# Side-chain substitutions in a minibinder for a YdaS family protein

The target was a YdaS family helix-turn-helix protein.

Target sequence: MTLDDFLNSKSPKMSHAAFAELIDASQATVSRYLNGDRFPPPETIRKIVSATKGKVTADDLLVGFERAKKAKASESAA

Starting binder sequence: MSIFGEIIMKLAAIETDESLSDKEKLKSLKRLQKFFKRNQSKLSKSQVKILKQYMKEFQEELEKRIAQ

A model of the two together, with the target as the first chain:
């Protein structure tokens, strides 16, 4: 599943700040990953895979990143 | 685990291994680069771009530290 799907799968939904604490990162950094502004570096990817117990993989992070980048590119064209 | 994921996890393991000197890390990175090259046809264009970027950045950092 994508990282966004993982956060939304929680009841209540997991915030960016709460997930940031799990991987020892800032909330702003997690928001950048989800918005397609930055692809996580390898050691952060390892932390994400571990924190999600393998439900979010490196491949899933790339899928989510490319989708978010594409969505932003469409918005910016206005 | 995919080949993309495997290379990412191996790269992370090299980057964070406190038992390795920078020269030893560079040797391990060179072996990982060979594995990447052998399997490059199995990776998407986006996966190749990201892996090349991360391995290049780490190699440059290591070479700079070794040169000091």

All structures and effects described here came from comparing computed models, and none was measured.

## Design 1. Positions 4 and 50

The binder received tyrosine in place of Phe4 and leucine in place of Ile50. Both original residues touched the target's Phe39 and Leu62, and Phe4 also reached Ala58 and Asp59. The design was predicted to bind far worse and was set aside. Tyr4 lost Phe39, Leu50 lost Leu62, and the binder's Tyr54 lost its hydrogen bond to the target's Phe39 backbone. The added hydroxyl or the altered branching may have disturbed this largely nonpolar patch.

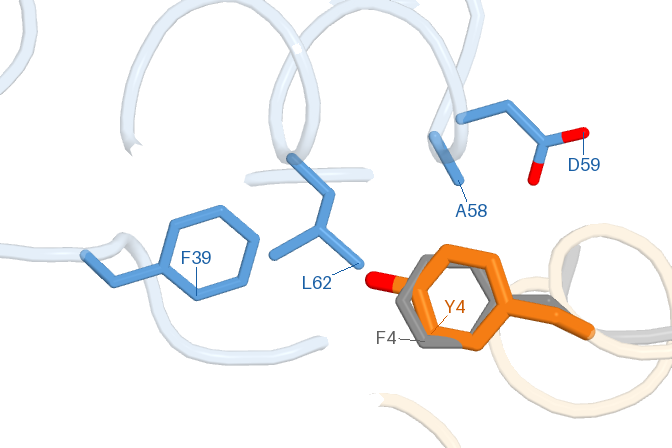
Tyrosine in place of Phe4, with the old side chain gray, the new one orange, and target Phe39, Ala58, Asp59 and Leu62 blue. These views use one predicted model apiece and draw its polar contacts as dashes; the discussion ignores those that don't recur across predictions.

## Design 2. Positions 18 and 60

Lysines went in place of Glu18, in a loop, and Glu60, in the third helix. Neither glutamate had a lasting contact with the target. The pair was expected to help, and this design became the parent. The lysines made no lasting contacts either, so direct interactions did not explain the gain.

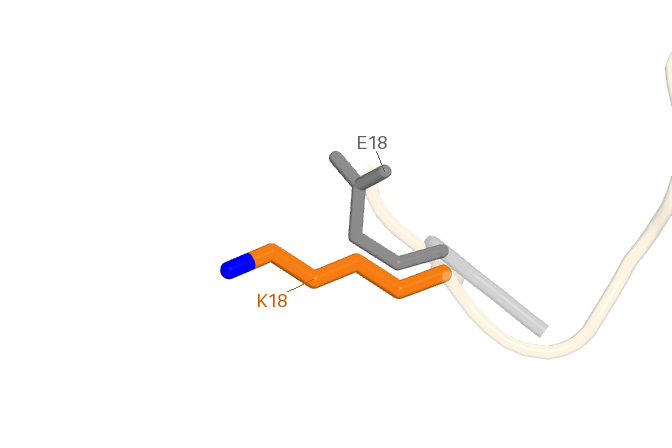
Lysine in place of Glu18, with no target residue near enough to draw.

## Design 3. Position 47

Leucine was put in place of Gln47, which hydrogen-bonded to the target's Asp59 and lay against Leu62. Predicted binding was much worse, so glutamine stayed. Leu47 still met Leu62 but could not form the hydrogen bond, and contacts along the binder's first helix shifted. A polar side chain probably suited the neighboring carboxylate better.

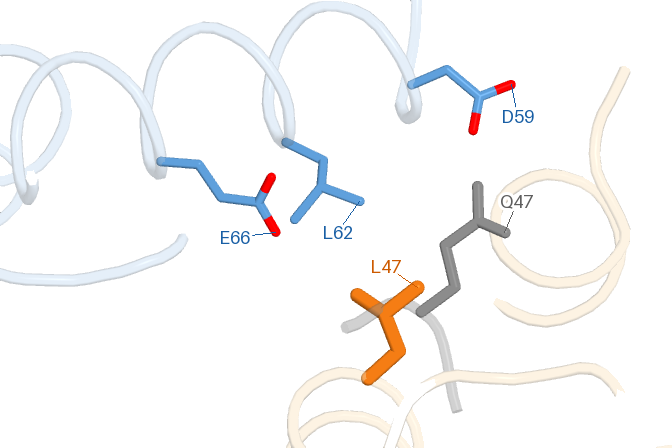
Leucine in place of Gln47, near target Asp59, Leu62 and Glu66.

## Design 4. Position 8

Valine went in place of Ile8, a first-helix residue resting on the target's Pro42 and Ile45. The design was predicted to bind better and became the parent. Val8 kept both partners, and the binder's Glu15 gained contact with Pro42, although Tyr54 gave up its hydrogen bond to the Phe39 backbone. Removing one carbon may have let the helix settle more comfortably.

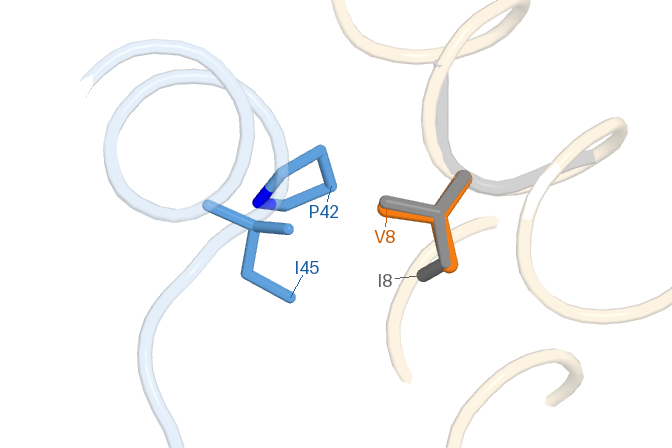
Valine in place of Ile8, beside target Pro42 and Ile45.

## Design 5. Positions 8 and 13

This design had threonine in place of Val8, which touched the target's Pro42 and Ile45, and lysine in place of Ala13, which only grazed its Arg46. The substitutions were expected to hurt and were not kept. Thr8 held the same contacts but brought a hydroxyl to a nonpolar surface, while Lys13 set a positive side chain against the positive Arg46. Either could have been costly.

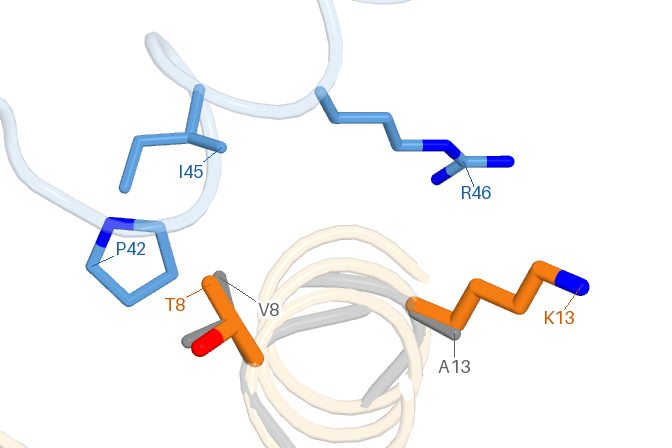
Threonine in place of Val8 and lysine in place of Ala13, with target Pro42, Ile45 and Arg46.

## Design 6. Positions 47 and 50

Valine was introduced in place of Gln47, now only brushing the target's Asp59 and Leu62, and tryptophan in place of Ile50, which lay against Phe39 and Leu62. The model predicted far worse binding, and the parent stood. Val47 hardly reached Leu62, and Trp50 exchanged Leu62 for Pro42. The binder's Tyr54 lost both its Phe39 contact and its hydrogen bond to the Pro40 backbone, while Glu15 left Pro42. The large indole may have crowded the tyrosine.

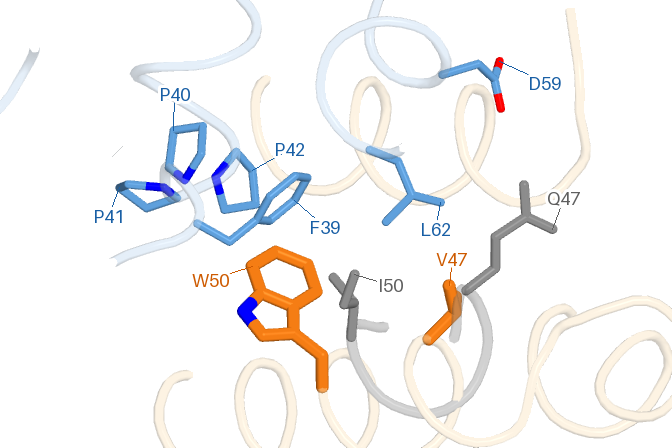
Tryptophan in place of Ile50 and valine in place of Gln47, with target Phe39, Pro42, Asp59 and Leu62.

## Design 7. Positions 9 and 54

The binder took phenylalanine in place of Met9, which touched the target's Arg46, and arginine in place of Tyr54. That tyrosine lay across the target's Phe39, Pro41 and Pro42 and hydrogen-bonded to the Pro40 backbone. Predicted to bind worse, the design was dropped. Phe9 kept Arg46 and added Val49, but Arg54 retained only Pro42. Aromatic rings fit well against prolines, and losing that fit plausibly outweighed any gain.

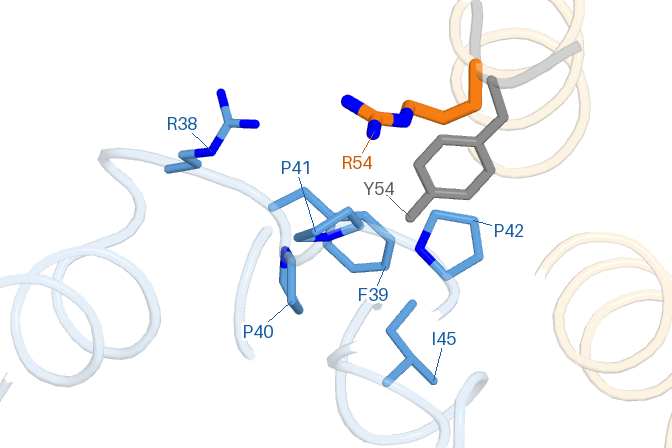
Arginine in place of Tyr54, near the target's Arg38 to Pro42 segment and Ile45.

## Design 8. Positions 12 and 15

Leucine went in place of Ala12, which met the target's Pro42 and Arg46, and arginine in place of Glu15, which touched Pro42 close to the like-charged Glu43. Together they were expected to hurt badly, and neither was retained. Arg15 formed a salt bridge with Glu43, which Leu12 also reached. However, the binder's Val8 and Leu11 lost Pro42, and Met9 lost Arg46. The bulkier leucine may have propped the helix away from the target.

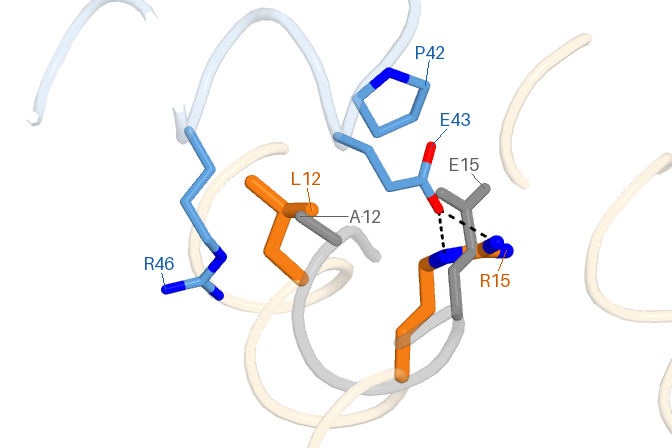
Leucine in place of Ala12 and arginine in place of Glu15, facing target Pro42, Glu43 and Arg46.

## Design 9. Positions 8 and 54

Leucine stood in place of Val8, which touched the target's Pro42 and Ile45, and valine in place of Tyr54, which spanned its Phe39 to Pro42 loop. Binding was predicted to be far worse, leaving the parent unchanged. Leu8 met only Ile45, and Val54 only Pro42. Valine lacked the tyrosine's reach and hydroxyl, though a poor leucine fit could also have contributed.

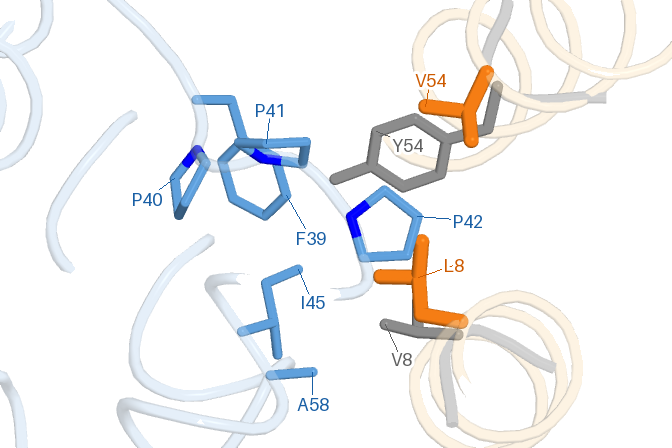
Valine in place of Tyr54 and leucine in place of Val8, with target Phe39 to Pro42, Ile45 and Ala58.

## Design 10. Position 11

Proline was put in place of Leu11, which contacted the target's Pro42 from the first helix. This was expected to hurt greatly and was rejected. Pro11 still touched Pro42, but the binder's Val8 and Glu15 no longer did, and Phe4 lost Asp59. Proline cannot donate a backbone hydrogen bond and probably distorted the helix, which added contacts at Gln47 and Tyr54 did not make up for.

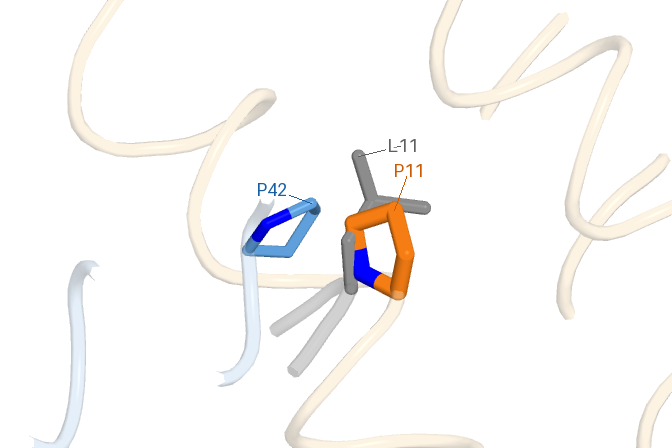
Proline in place of Leu11, beside target Pro42.

## Design 11. Positions 15 and 50

This design carried aspartate in place of Glu15, which touched the target's Pro42 near Glu43, and valine in place of Ile50, which met Phe39 and Leu62. Predicted binding was about the same, and the parent was kept. Asp15 lost Pro42 and remained near the like charge, while Val50 held only Phe39. New binder contacts may have compensated: Gln47 engaged Asp59 and Leu62, and Ser46 reached Glu66.

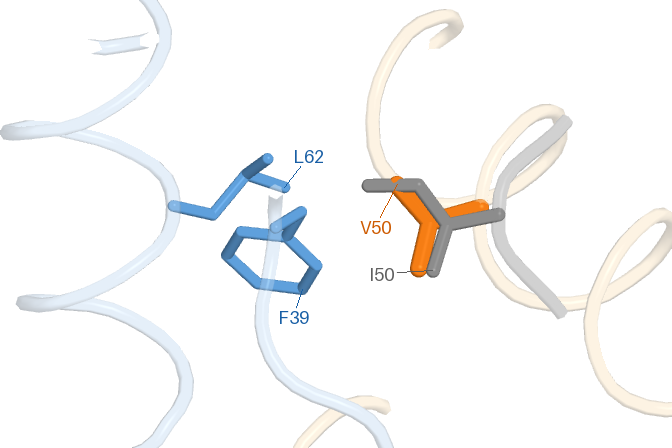
Valine in place of Ile50, with target Phe39 and Leu62.

## Design 12. Position 54

The sole substitution was glutamate in place of Tyr54, the ring lying along the target's Phe39 to Pro42 loop. The design was predicted to bind far worse and was discarded. Glu54 touched Pro41 and Pro42 but lost Phe39 and the hydrogen bond to the Pro40 backbone. This isolated the importance of position 54, where a carboxylate presumably suited neither the nonpolar rings nor a backbone carbonyl.

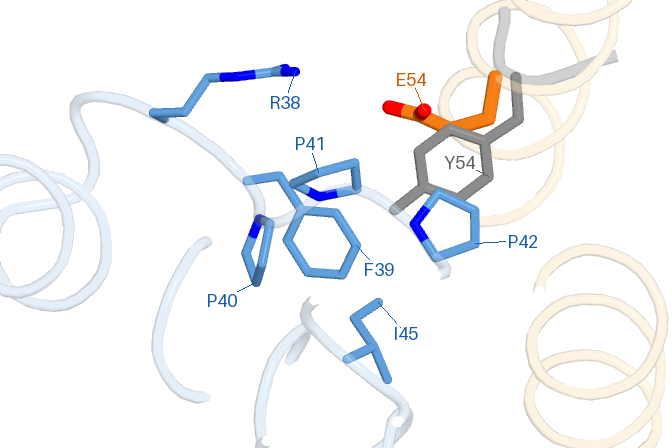
Glutamate in place of Tyr54, near target Arg38 to Pro42 and Ile45.

## Design 13. Positions 5 and 15

Alanine went in place of Gly5, which skimmed the target's Ala58 and Asp59, and lysine in place of Glu15, which touched Pro42 beside Glu43. The combination was expected to help and became the new parent. Lys15 lay against Glu43 and formed a salt bridge, probably turning repulsion into attraction. Ala5 added no firm contact but may have steadied the helix, so the credit could not be divided.

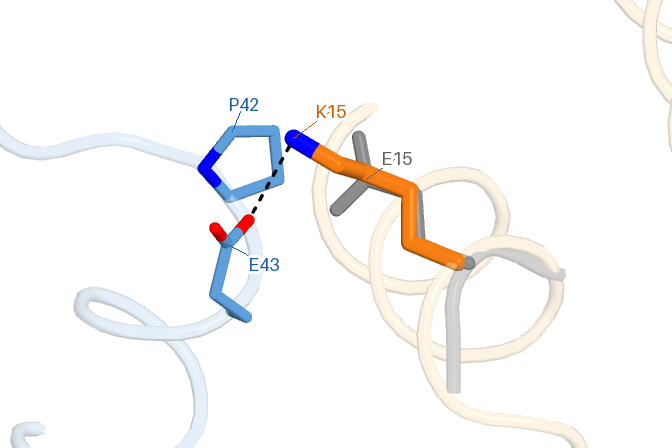
Lysine in place of Glu15, with target Pro42 and Glu43.

## Design 14. Position 46

Isoleucine was placed in the third helix in place of Ser46, which had only glancing contact with the target's Leu62 and Glu66. The substitution was expected to make little difference and was not adopted. Ile46 rested against Leu62, but nonpolar contact at this apparently peripheral spot seemed to add little.

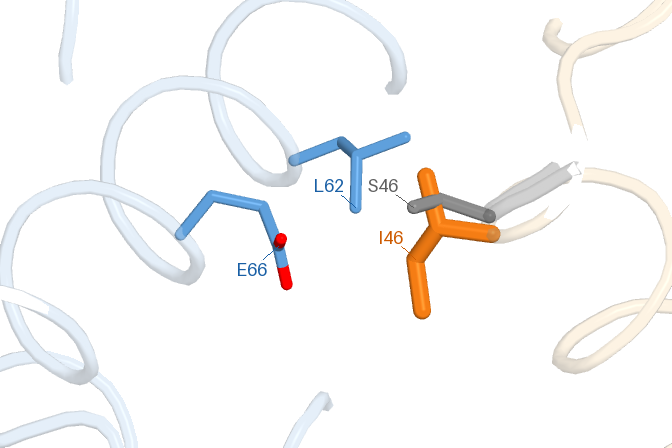
Isoleucine in place of binder Ser46, near target Leu62 and Glu66.

## Design 15. Positions 15 and 54

The binder received glutamine in place of Lys15, the partner of the target's Glu43, and glutamate in place of Tyr54, which covered the proline-rich loop. Worse binding was predicted, and the parent remained. Gln15 scarcely reached Pro42 or Glu43, and Glu54 met only Pro42, although the binder's Thr16 gained contact with Glu43. The loss probably reflected the missing ring, and perhaps the salt bridge too.

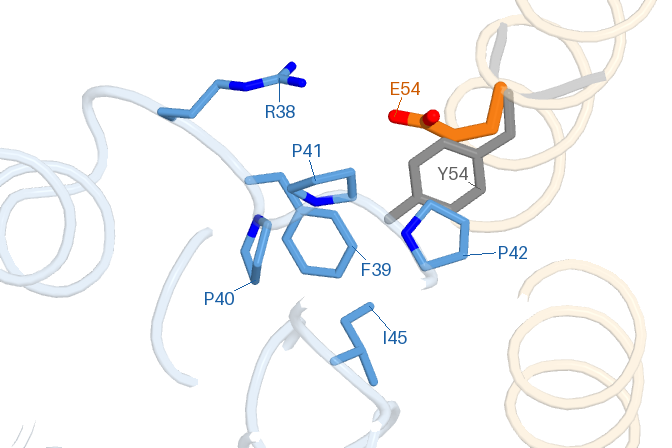
Glutamate in place of Tyr54, alongside target Arg38 to Pro42 and Ile45.

## Design 16. Positions 8 and 54

Tyrosine went in place of Val8, by now touching the target's Pro42, Ile45 and Ala58, and methionine in place of Tyr54 at the neighboring loop. The design was predicted to bind far worse and was abandoned. The model could not place the binder reliably, so no new contacts could be read. Tyrosine may have been too large for position 8, and methionine offered neither ring nor hydroxyl.

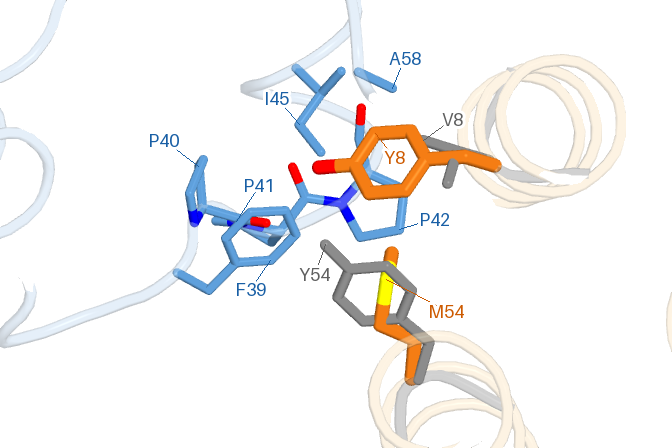
Tyrosine in place of Val8 and methionine in place of Tyr54, overlaid on the parent's pose with target Phe39 to Pro42, Ile45 and Ala58.

## Design 17. Positions 46 and 54

Phenylalanine stood in place of Ser46, which brushed the target's Leu62 and Glu66, and aspartate in place of Tyr54, which lay along Phe39 to Pro42. The pair was expected to hurt severely and was not kept. Phe46 reached Leu62, Phe65 and Glu66, but the binder's Ile50 lost Leu62. Asp54 retained only Pro42 and sat near the target's Glu43, likely adding repulsion to the loss of the ring.

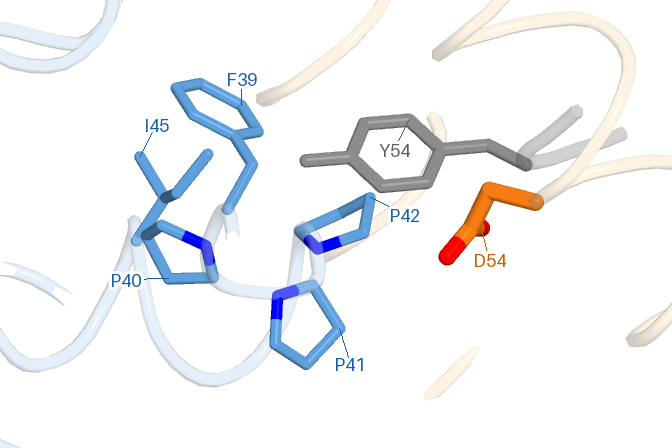
Aspartate in place of Tyr54, with target Phe39 to Pro42 and Ile45.

## The resulting binder and what the target favored

Design 13 was the best overall, with a confidently modelled interface and far better predicted binding than the start. It carried Ala5, Val8, Lys15, Lys18 and Lys60.

Final binder sequence: MSIFAEIVMKLAAIKTDKSLSDKEKLKSLKRLQKFFKRNQSKLSKSQVKILKQYMKEFQKELEKRIAQ

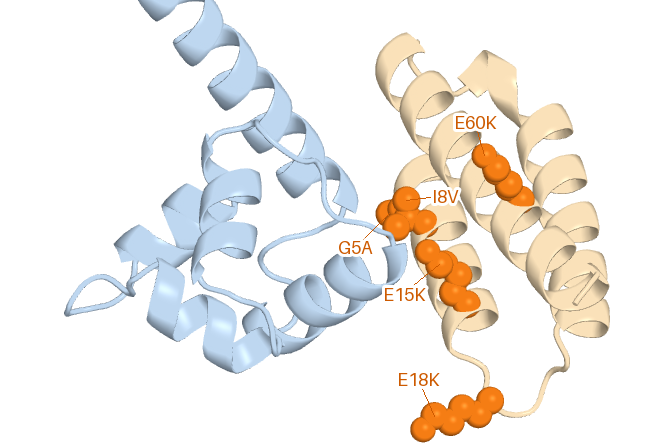
The final complex, with the target pale blue, the binder pale orange, and side chains that differ from the start as orange spheres.

The predictions favored a close, mostly nonpolar fit from the binder's first and third helices. Tyrosine at position 54 covered the target's Phe39, Pro41 and Pro42 and hydrogen-bonded to the Pro40 backbone. Every design that replaced it was predicted to bind worse, although only glutamate was tried alone. Phe4 and Ile50 shared the target's Phe39 and Leu62, and valine was tolerated at position 50 in one pairing. Around the target's Pro42, the models preferred a compact valine at position 8, with Leu11 and a small Ala12 beside it.

Among polar contacts, the favored design paired Lys15 with the target's Glu43 and made hydrogen bonds from Ser2 to Asp59 and from Thr16 to Arg46. Glutamine was preferred to leucine at position 47, and lysines at 18 and 60 were favored jointly for reasons the contacts left open. The predictions argued against proline within the first helix and an acid at position 54. Less certainly, since these came in pairs, they disfavored a hydroxyl at position 4 or 8 and added bulk at 8, 12 or 50.